Antibody Fv variants against an ASCH domain-containing protein

Target, an ASCH domain-containing protein: MKYNMNLNNGPFKSIKNGTKVIELRLNDEKRKLLKVGDEIEFTNRDTNEKLLVDIINLYNYASFDELYKHFDKIEMGYTADEVADPKDMETYYSKEEQEKYGVLGIKIKVKSRR

Starting Fv, numbered sequentially along each chain: VH: QVQLQESGPGLVKPSETLSLTCTVSGFIDKFDRLHWVRQAPGKGLEWLGVINYDGITNYNTPFTSRLTISVDTSKNQFSLKLSSVTAADTAVYYCARSFEDDGYHWGQGTLVTVSS VL: EIVLTQSPDFQSVTPKEKVTITCRASQSIDMELHWYQQKPDQSPKLLIKHAILLDSGIPSRFSGSGSGTDFTLTINSLEAEDAATYYCQQVAGTLDTFGQGTKLEIK

The structures here were modelled, and every effect on binding is a prediction drawn from them, not a measurement.

Round 1. Heavy-chain F99Y and E100H were predicted to strengthen binding and were carried forward. In CDR-H3, F99 had rested against target Y92. Tyrosine also reached target M89 and Y93 and hydrogen-bonded to the backbone of target L24, plausibly through its added hydroxyl. Histidine kept glutamate's contacts with target L7 and N8 and added N6, P11 and R45. Either swap could have supplied the gain.

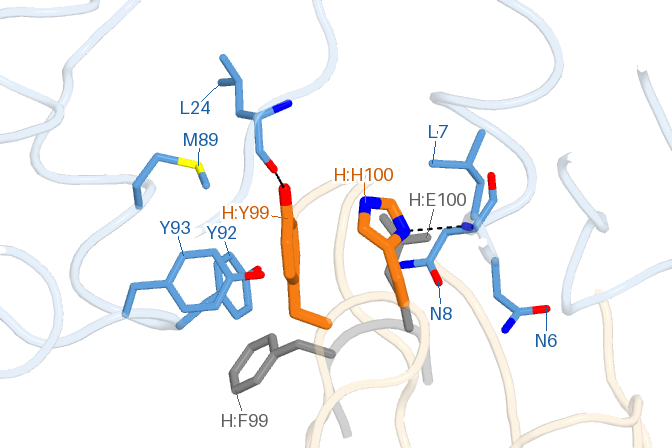
Heavy-chain F99Y and E100H near target N8, L24 and Y92, with old side chains gray, new ones orange and target residues blue. Each close-up shows one of several predicted models, with close polar atoms joined by dashes; the text goes by what most predictions agree on, which may be fewer bonds.

Round 2. Heavy-chain R97S and D101N made the Fv much less likely to bind, by the model, and were dropped. Serine lost arginine's contact with target T91. Asparagine still touched target N6 but lacked aspartate's hydrogen bond to it and salt bridge to target R25, suggesting that a similar shape could not replace the charge.

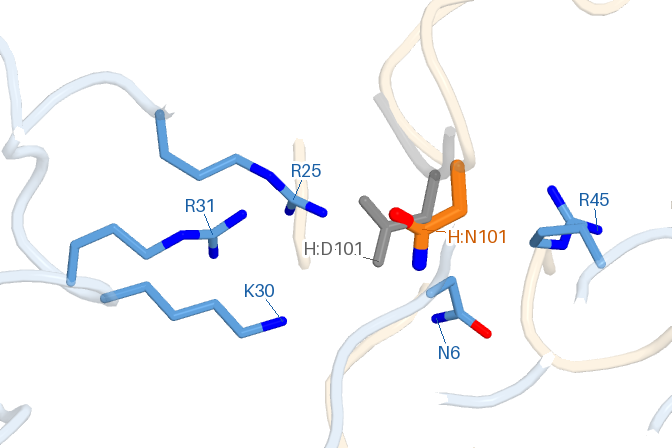
Heavy-chain D101N with target N6, R25, K30, R31 and R45.

Round 3. Heavy-chain Y99F with H100A was expected to hurt, so the round 1 design stayed. Without the hydroxyl, heavy-chain position 99 lost its bond to target L24 and its contact with M89. Alanine retained backbone bonds to target N8 and R45 but seemed too small to fill the space beside target L7 and P11.

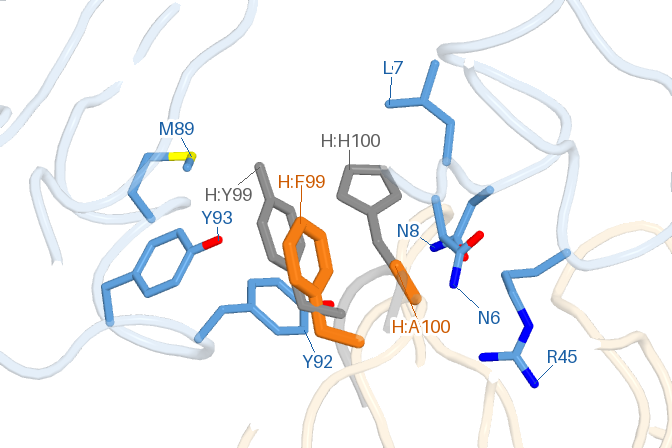
Heavy-chain Y99F and H100A among target L7, N8, M89 and Y92.

Round 4. Heavy-chain F27Y and light-chain A92N left predicted binding about the same and were not kept. Tyrosine hydrogen-bonded to target D88, which phenylalanine had only grazed, while light-chain position 92 remained at the fringe of target N6 and R45. Heavy-chain R97 lost contact with target T91, possibly offsetting the new bond.

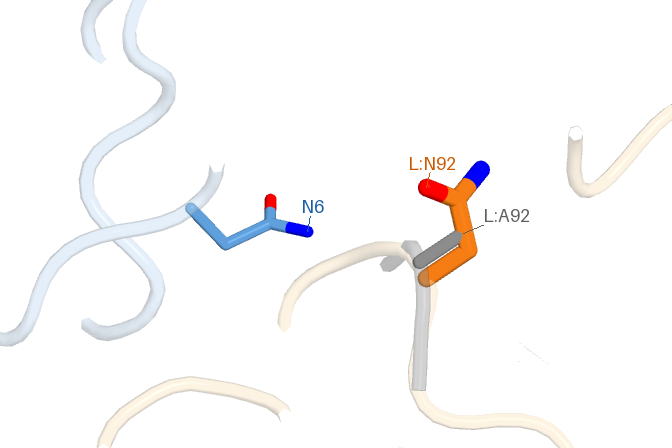
Light-chain A92N beside target N6.

Round 5. Heavy-chain N52K and light-chain E32S were predicted to weaken binding sharply and were discarded. In CDR-H2, lysine replaced a hydrogen bond to target D46 with a salt bridge, but nearby heavy-chain D54 lost its bond to target N9. In CDR-L1, serine bonded to target N6 but gave up the salt bridge to target K30. The losses apparently outweighed the gains.

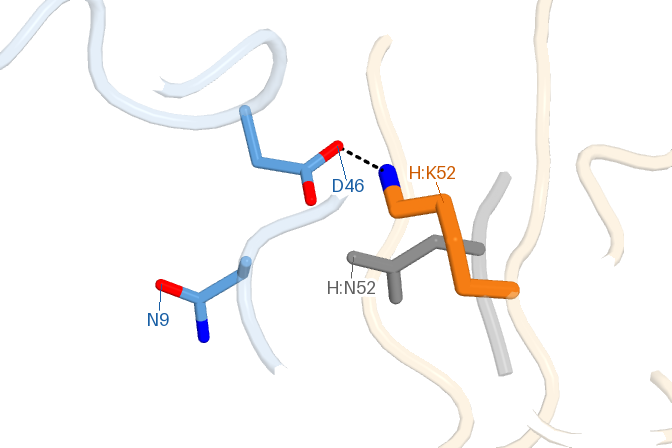
Heavy-chain N52K with target N9 and D46.

Round 6. Heavy-chain D102F alone was expected to hurt and was set aside. The ring still lay against target Y93 but could not make aspartate's hydrogen bond. Heavy-chain D29, F31 and D32 also lost contacts with target Y92, so the bulkier CDR-H3 residue may have disturbed CDR-H1.

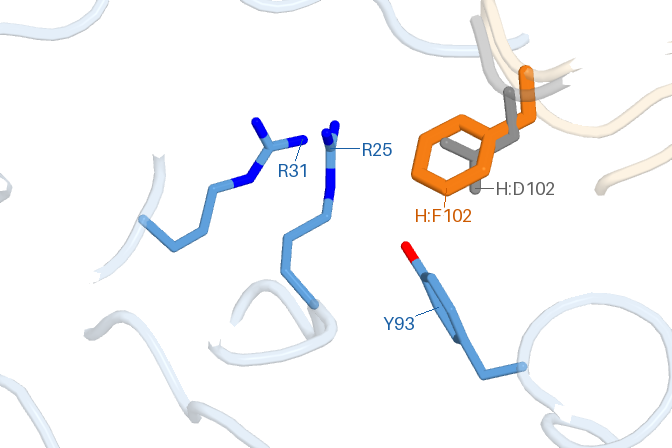
Heavy-chain D102F near target R25, R31 and Y93.

Round 7. With heavy-chain N52K and I56Y, the model rated binding far less likely, and neither swap was kept. Lysine again paired with target D46, and tyrosine leaned on that residue, whereas isoleucine had touched target N9. As in round 5, the bond from heavy-chain D54 to target N9 vanished. This hinted that lysine fitted the loop poorly, although it was never tested alone.

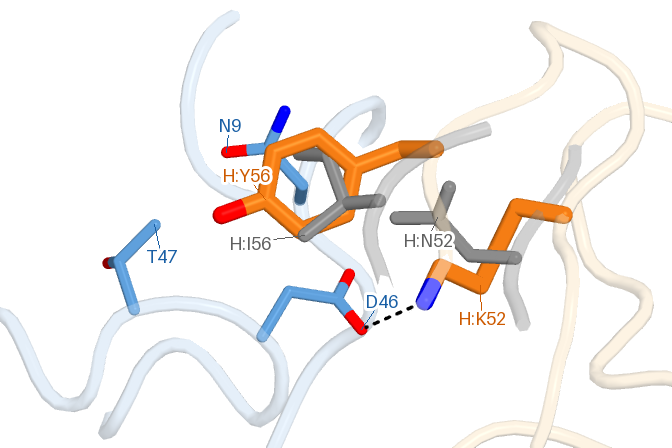
Heavy-chain N52K and I56Y beside target N9, D46 and T47.

Round 8. Heavy-chain D101Y and light-chain D30K were expected to hurt badly and were dropped. Heavy-chain D101 had engaged target N6 and R25, while light-chain D30 had only brushed target N4. The variant could not be placed reliably on the target, so no new contacts were available to explain the result.

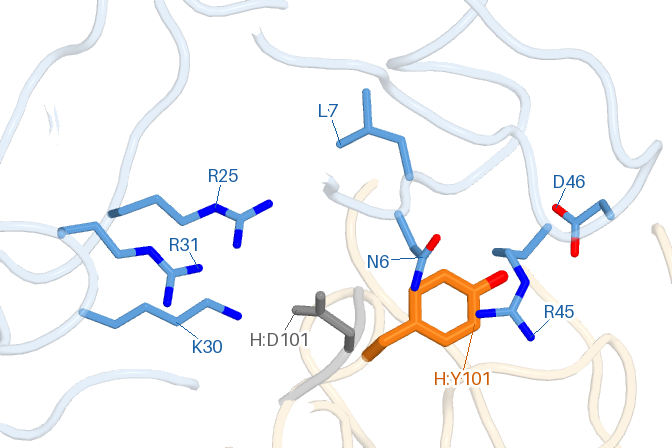
Heavy-chain D101Y with target N6, R25, R31 and R45.

Round 9. Light-chain L53V made binding more likely, by the model, and joined the round 1 swaps in the best design so far. In CDR-L2, leucine had lain against target D28 and E29, whereas valine touched target D28 and Y101. Heavy-chain D101 gained a salt bridge to target R31 and a bond to the target N6 backbone, and heavy-chain H105 bonded to the target Y92 backbone. The shorter side chain may have let CDR-H3 settle closer.

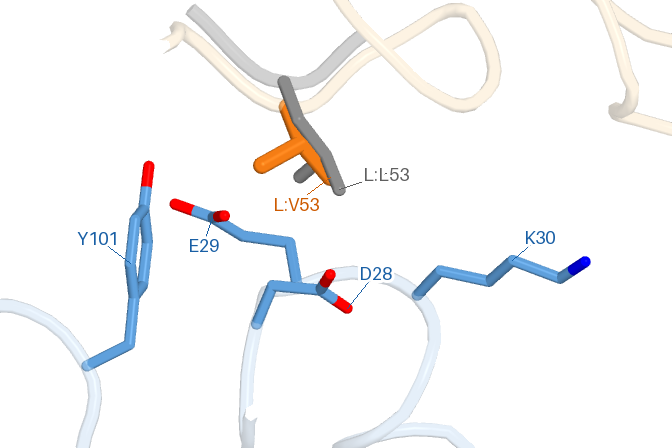
Light-chain L53V among target D28, E29, K30 and Y101.

Round 10. Heavy-chain D32K and D101Q greatly weakened predicted binding, leaving the round 9 design in place. Lysine stayed against target Y92 but lost the hydrogen bonds to it and to target N8. Glutamine still contacted target N6 but formed neither salt bridge to target R25 or R31. As in round 2, removing that charge was a likely cost, though a second swap clouded the comparison.

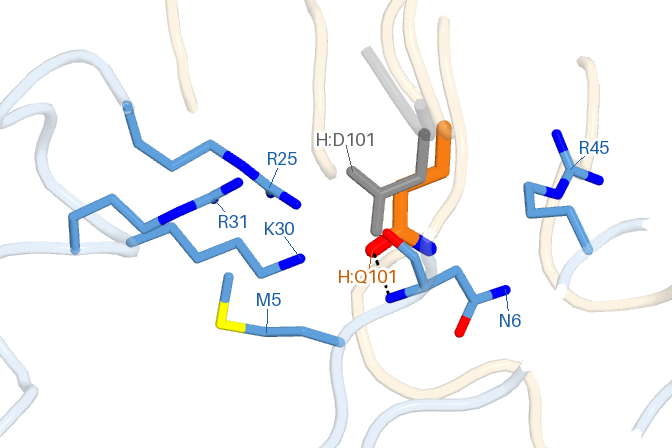
Heavy-chain D101Q near target N6, R25 and R31.

Round 11. Heavy-chain Y99F and H100Q were predicted to weaken binding and were not retained. Phenylalanine again lost target L24 and M89. Glutamine preserved histidine's hydrogen bonds but not its packing against target P11 and R25. Because this round and round 3 both included Y99F, the value of histidine itself remained unresolved.

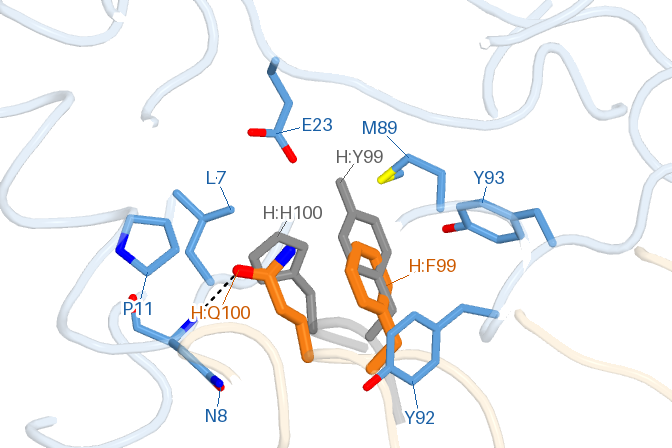
Heavy-chain Y99F and H100Q with target N8, P11, M89 and Y92.

Round 12. Light-chain K49R and D96S left the Fv far less likely to bind in the model and were rejected. The framework arginine kept lysine's salt bridge to target E97 and added one to target D28. Serine, in CDR-L3, lost the bridge to target R45, and CDR-H3 shed bonds to target R31, R45 and Y92. The extra ion pair apparently could not compensate.

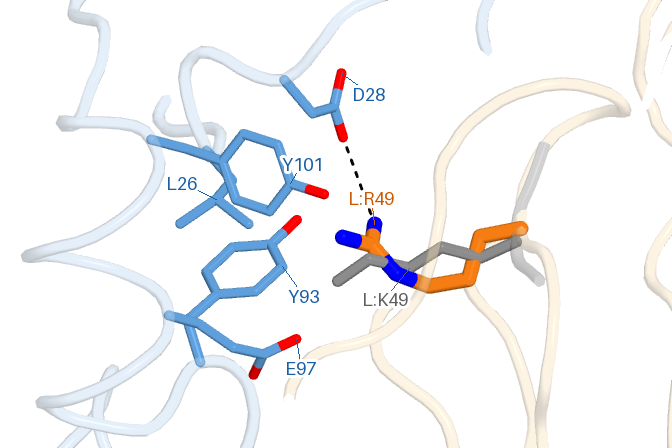
Light-chain K49R near target D28, Y93 and E97.

Round 13. Light-chain K49H plus A92V was expected to hurt, and the best design so far stood. Histidine, shorter and mostly neutral, lost the salt bridge to target E97, and heavy-chain H105 lost its bond to target Y92. Valine, like alanine, hardly met the target, which made the lost charge the more plausible cause.

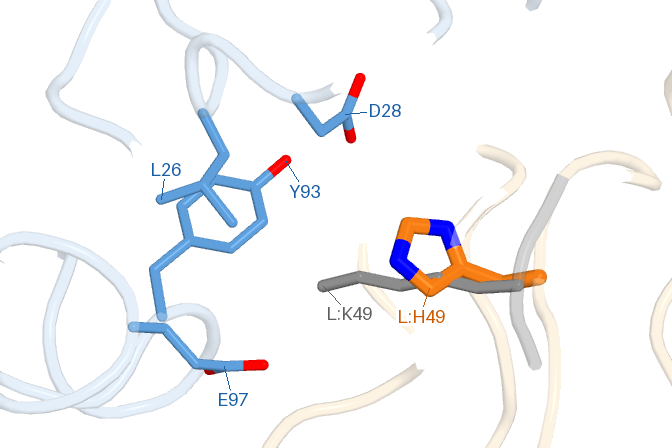
Light-chain K49H with target L26, D28, Y93 and E97.

Round 14. The single swap heavy-chain S98R was predicted to weaken binding greatly and was dropped. Serine had only skimmed target Y92, whereas arginine brought a positive charge near target R45. Heavy-chain D32 and R97 also lost contacts with target Y92 and T91, respectively. Repulsion and crowding probably both contributed.

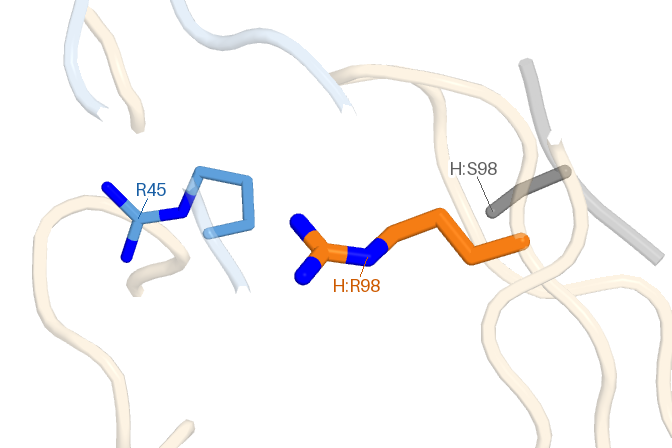
Heavy-chain S98R beside target R45.

Round 15. Heavy-chain I56N and light-chain D96W were expected to hurt substantially and went no further. Asparagine kept isoleucine's contact with target D46 but not N9, and neighbouring heavy-chain D54 and N58 lost their hydrogen bonds to the target. Tryptophan scarcely reached target R45, removing the same salt bridge that serine had removed in round 12.

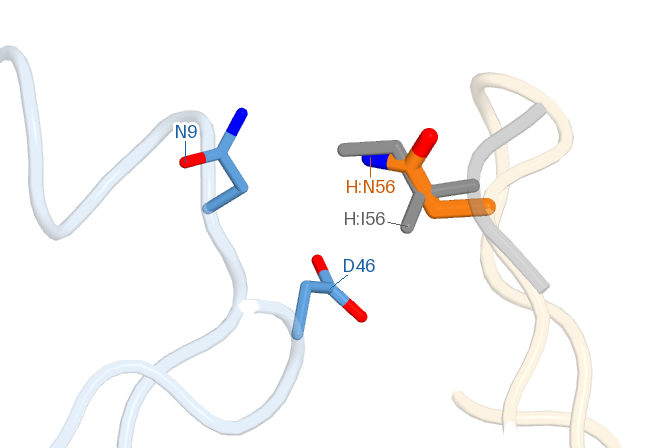
Heavy-chain I56N with target N9 and D46.

Round 16. Heavy-chain R33G and N58S lowered the modelled likelihood of binding and were not kept. Glycine removed a positive charge near target R45, but also arginine's salt bridge to target D46 and its packing against target N8 and R45. Serine lost asparagine's bond to the target D46 backbone. Any relief from repulsion seemed too small to cover these losses.

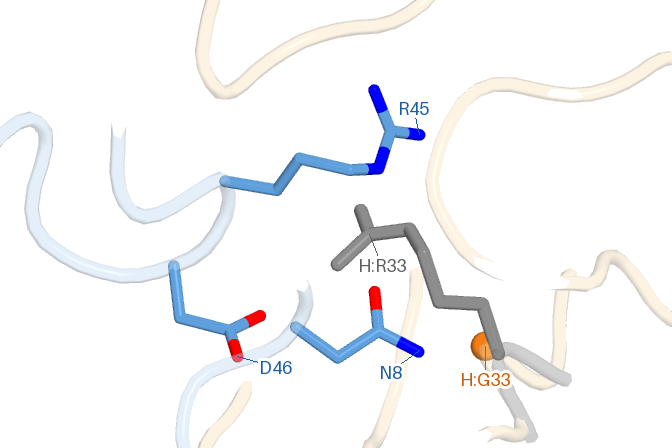
Heavy-chain R33G near target N8, R45 and D46.

Round 17. Heavy-chain F27K and light-chain E32D were expected to help, and both were kept. Phenylalanine had made no lasting contact, whereas lysine formed a salt bridge with target D88. Aspartate preserved glutamate's bridge to target K30 and added a hydrogen bond to target N6. Both suited the local charges, but their contributions were not separated.

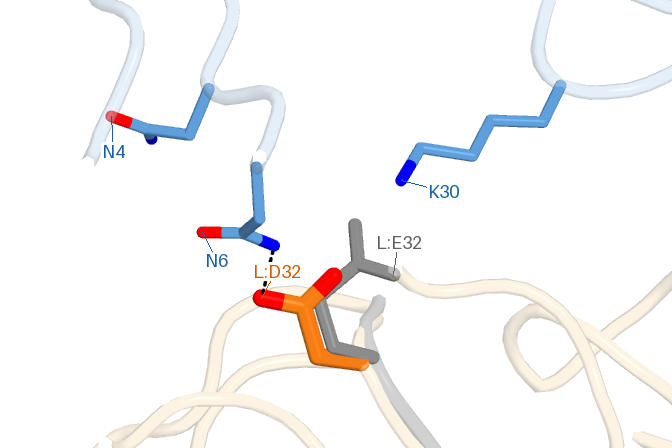
Light-chain E32D with target N4, N6 and K30.

The best design overall carried heavy-chain F27K, F99Y and E100H with light-chain E32D and L53V. By the model, it was far more likely to bind than the start, and its interface was predicted with confidence.

Final Fv: VH: QVQLQESGPGLVKPSETLSLTCTVSGKIDKFDRLHWVRQAPGKGLEWLGVINYDGITNYNTPFTSRLTISVDTSKNQFSLKLSSVTAADTAVYYCARSYHDDGYHWGQGTLVTVSS VL: EIVLTQSPDFQSVTPKEKVTITCRASQSIDMDLHWYQQKPDQSPKLLIKHAIVLDSGIPSRFSGSGSGTDFTLTINSLEAEDAATYYCQQVAGTLDTFGQGTKLEIK

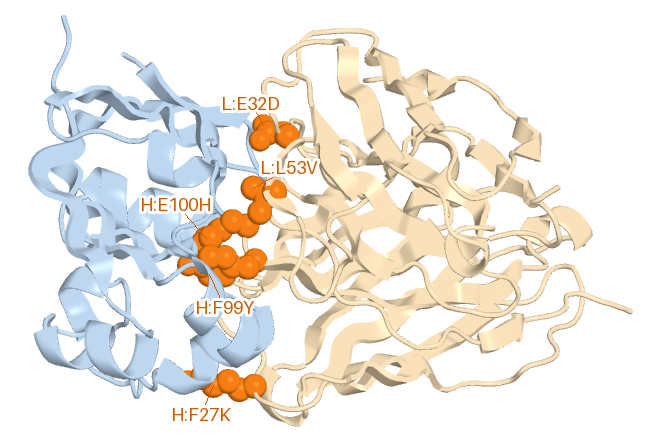
The final complex, with the target pale blue, the Fv pale orange and side chains that differ from the start as orange spheres.

The predictions favored a CDR-H3 that combined ring packing with polar bonds: heavy-chain Y99 against target L24, M89, Y92 and Y93, together with heavy-chain H100 beside target L7, N8 and P11. Around these, they favored aspartate at heavy-chain 101 facing target R25 and R31, and a hydrogen-bonding aspartate at heavy-chain 102 facing target Y93.

Elsewhere, the preferred designs matched the target's charges. Light-chain D32, K49 and D96 paired with target K30, E97 and R45, respectively, and heavy-chain K27 and R33 with target D88 and D46. Heavy-chain N52, D54 and N58 supplied hydrogen bonds to target N9 and D46. Support for these came from paired swaps and modelled contacts, whereas the preference for compact valine over leucine at light-chain 53 was seen in isolation.

The predictions argued against arginine at heavy-chain 98, phenylalanine at heavy-chain 102 and, less directly, lysine at heavy-chain 52 or loss of the acid at heavy-chain 101 or light-chain 96. A new salt bridge was favored when the surrounding polar contacts survived.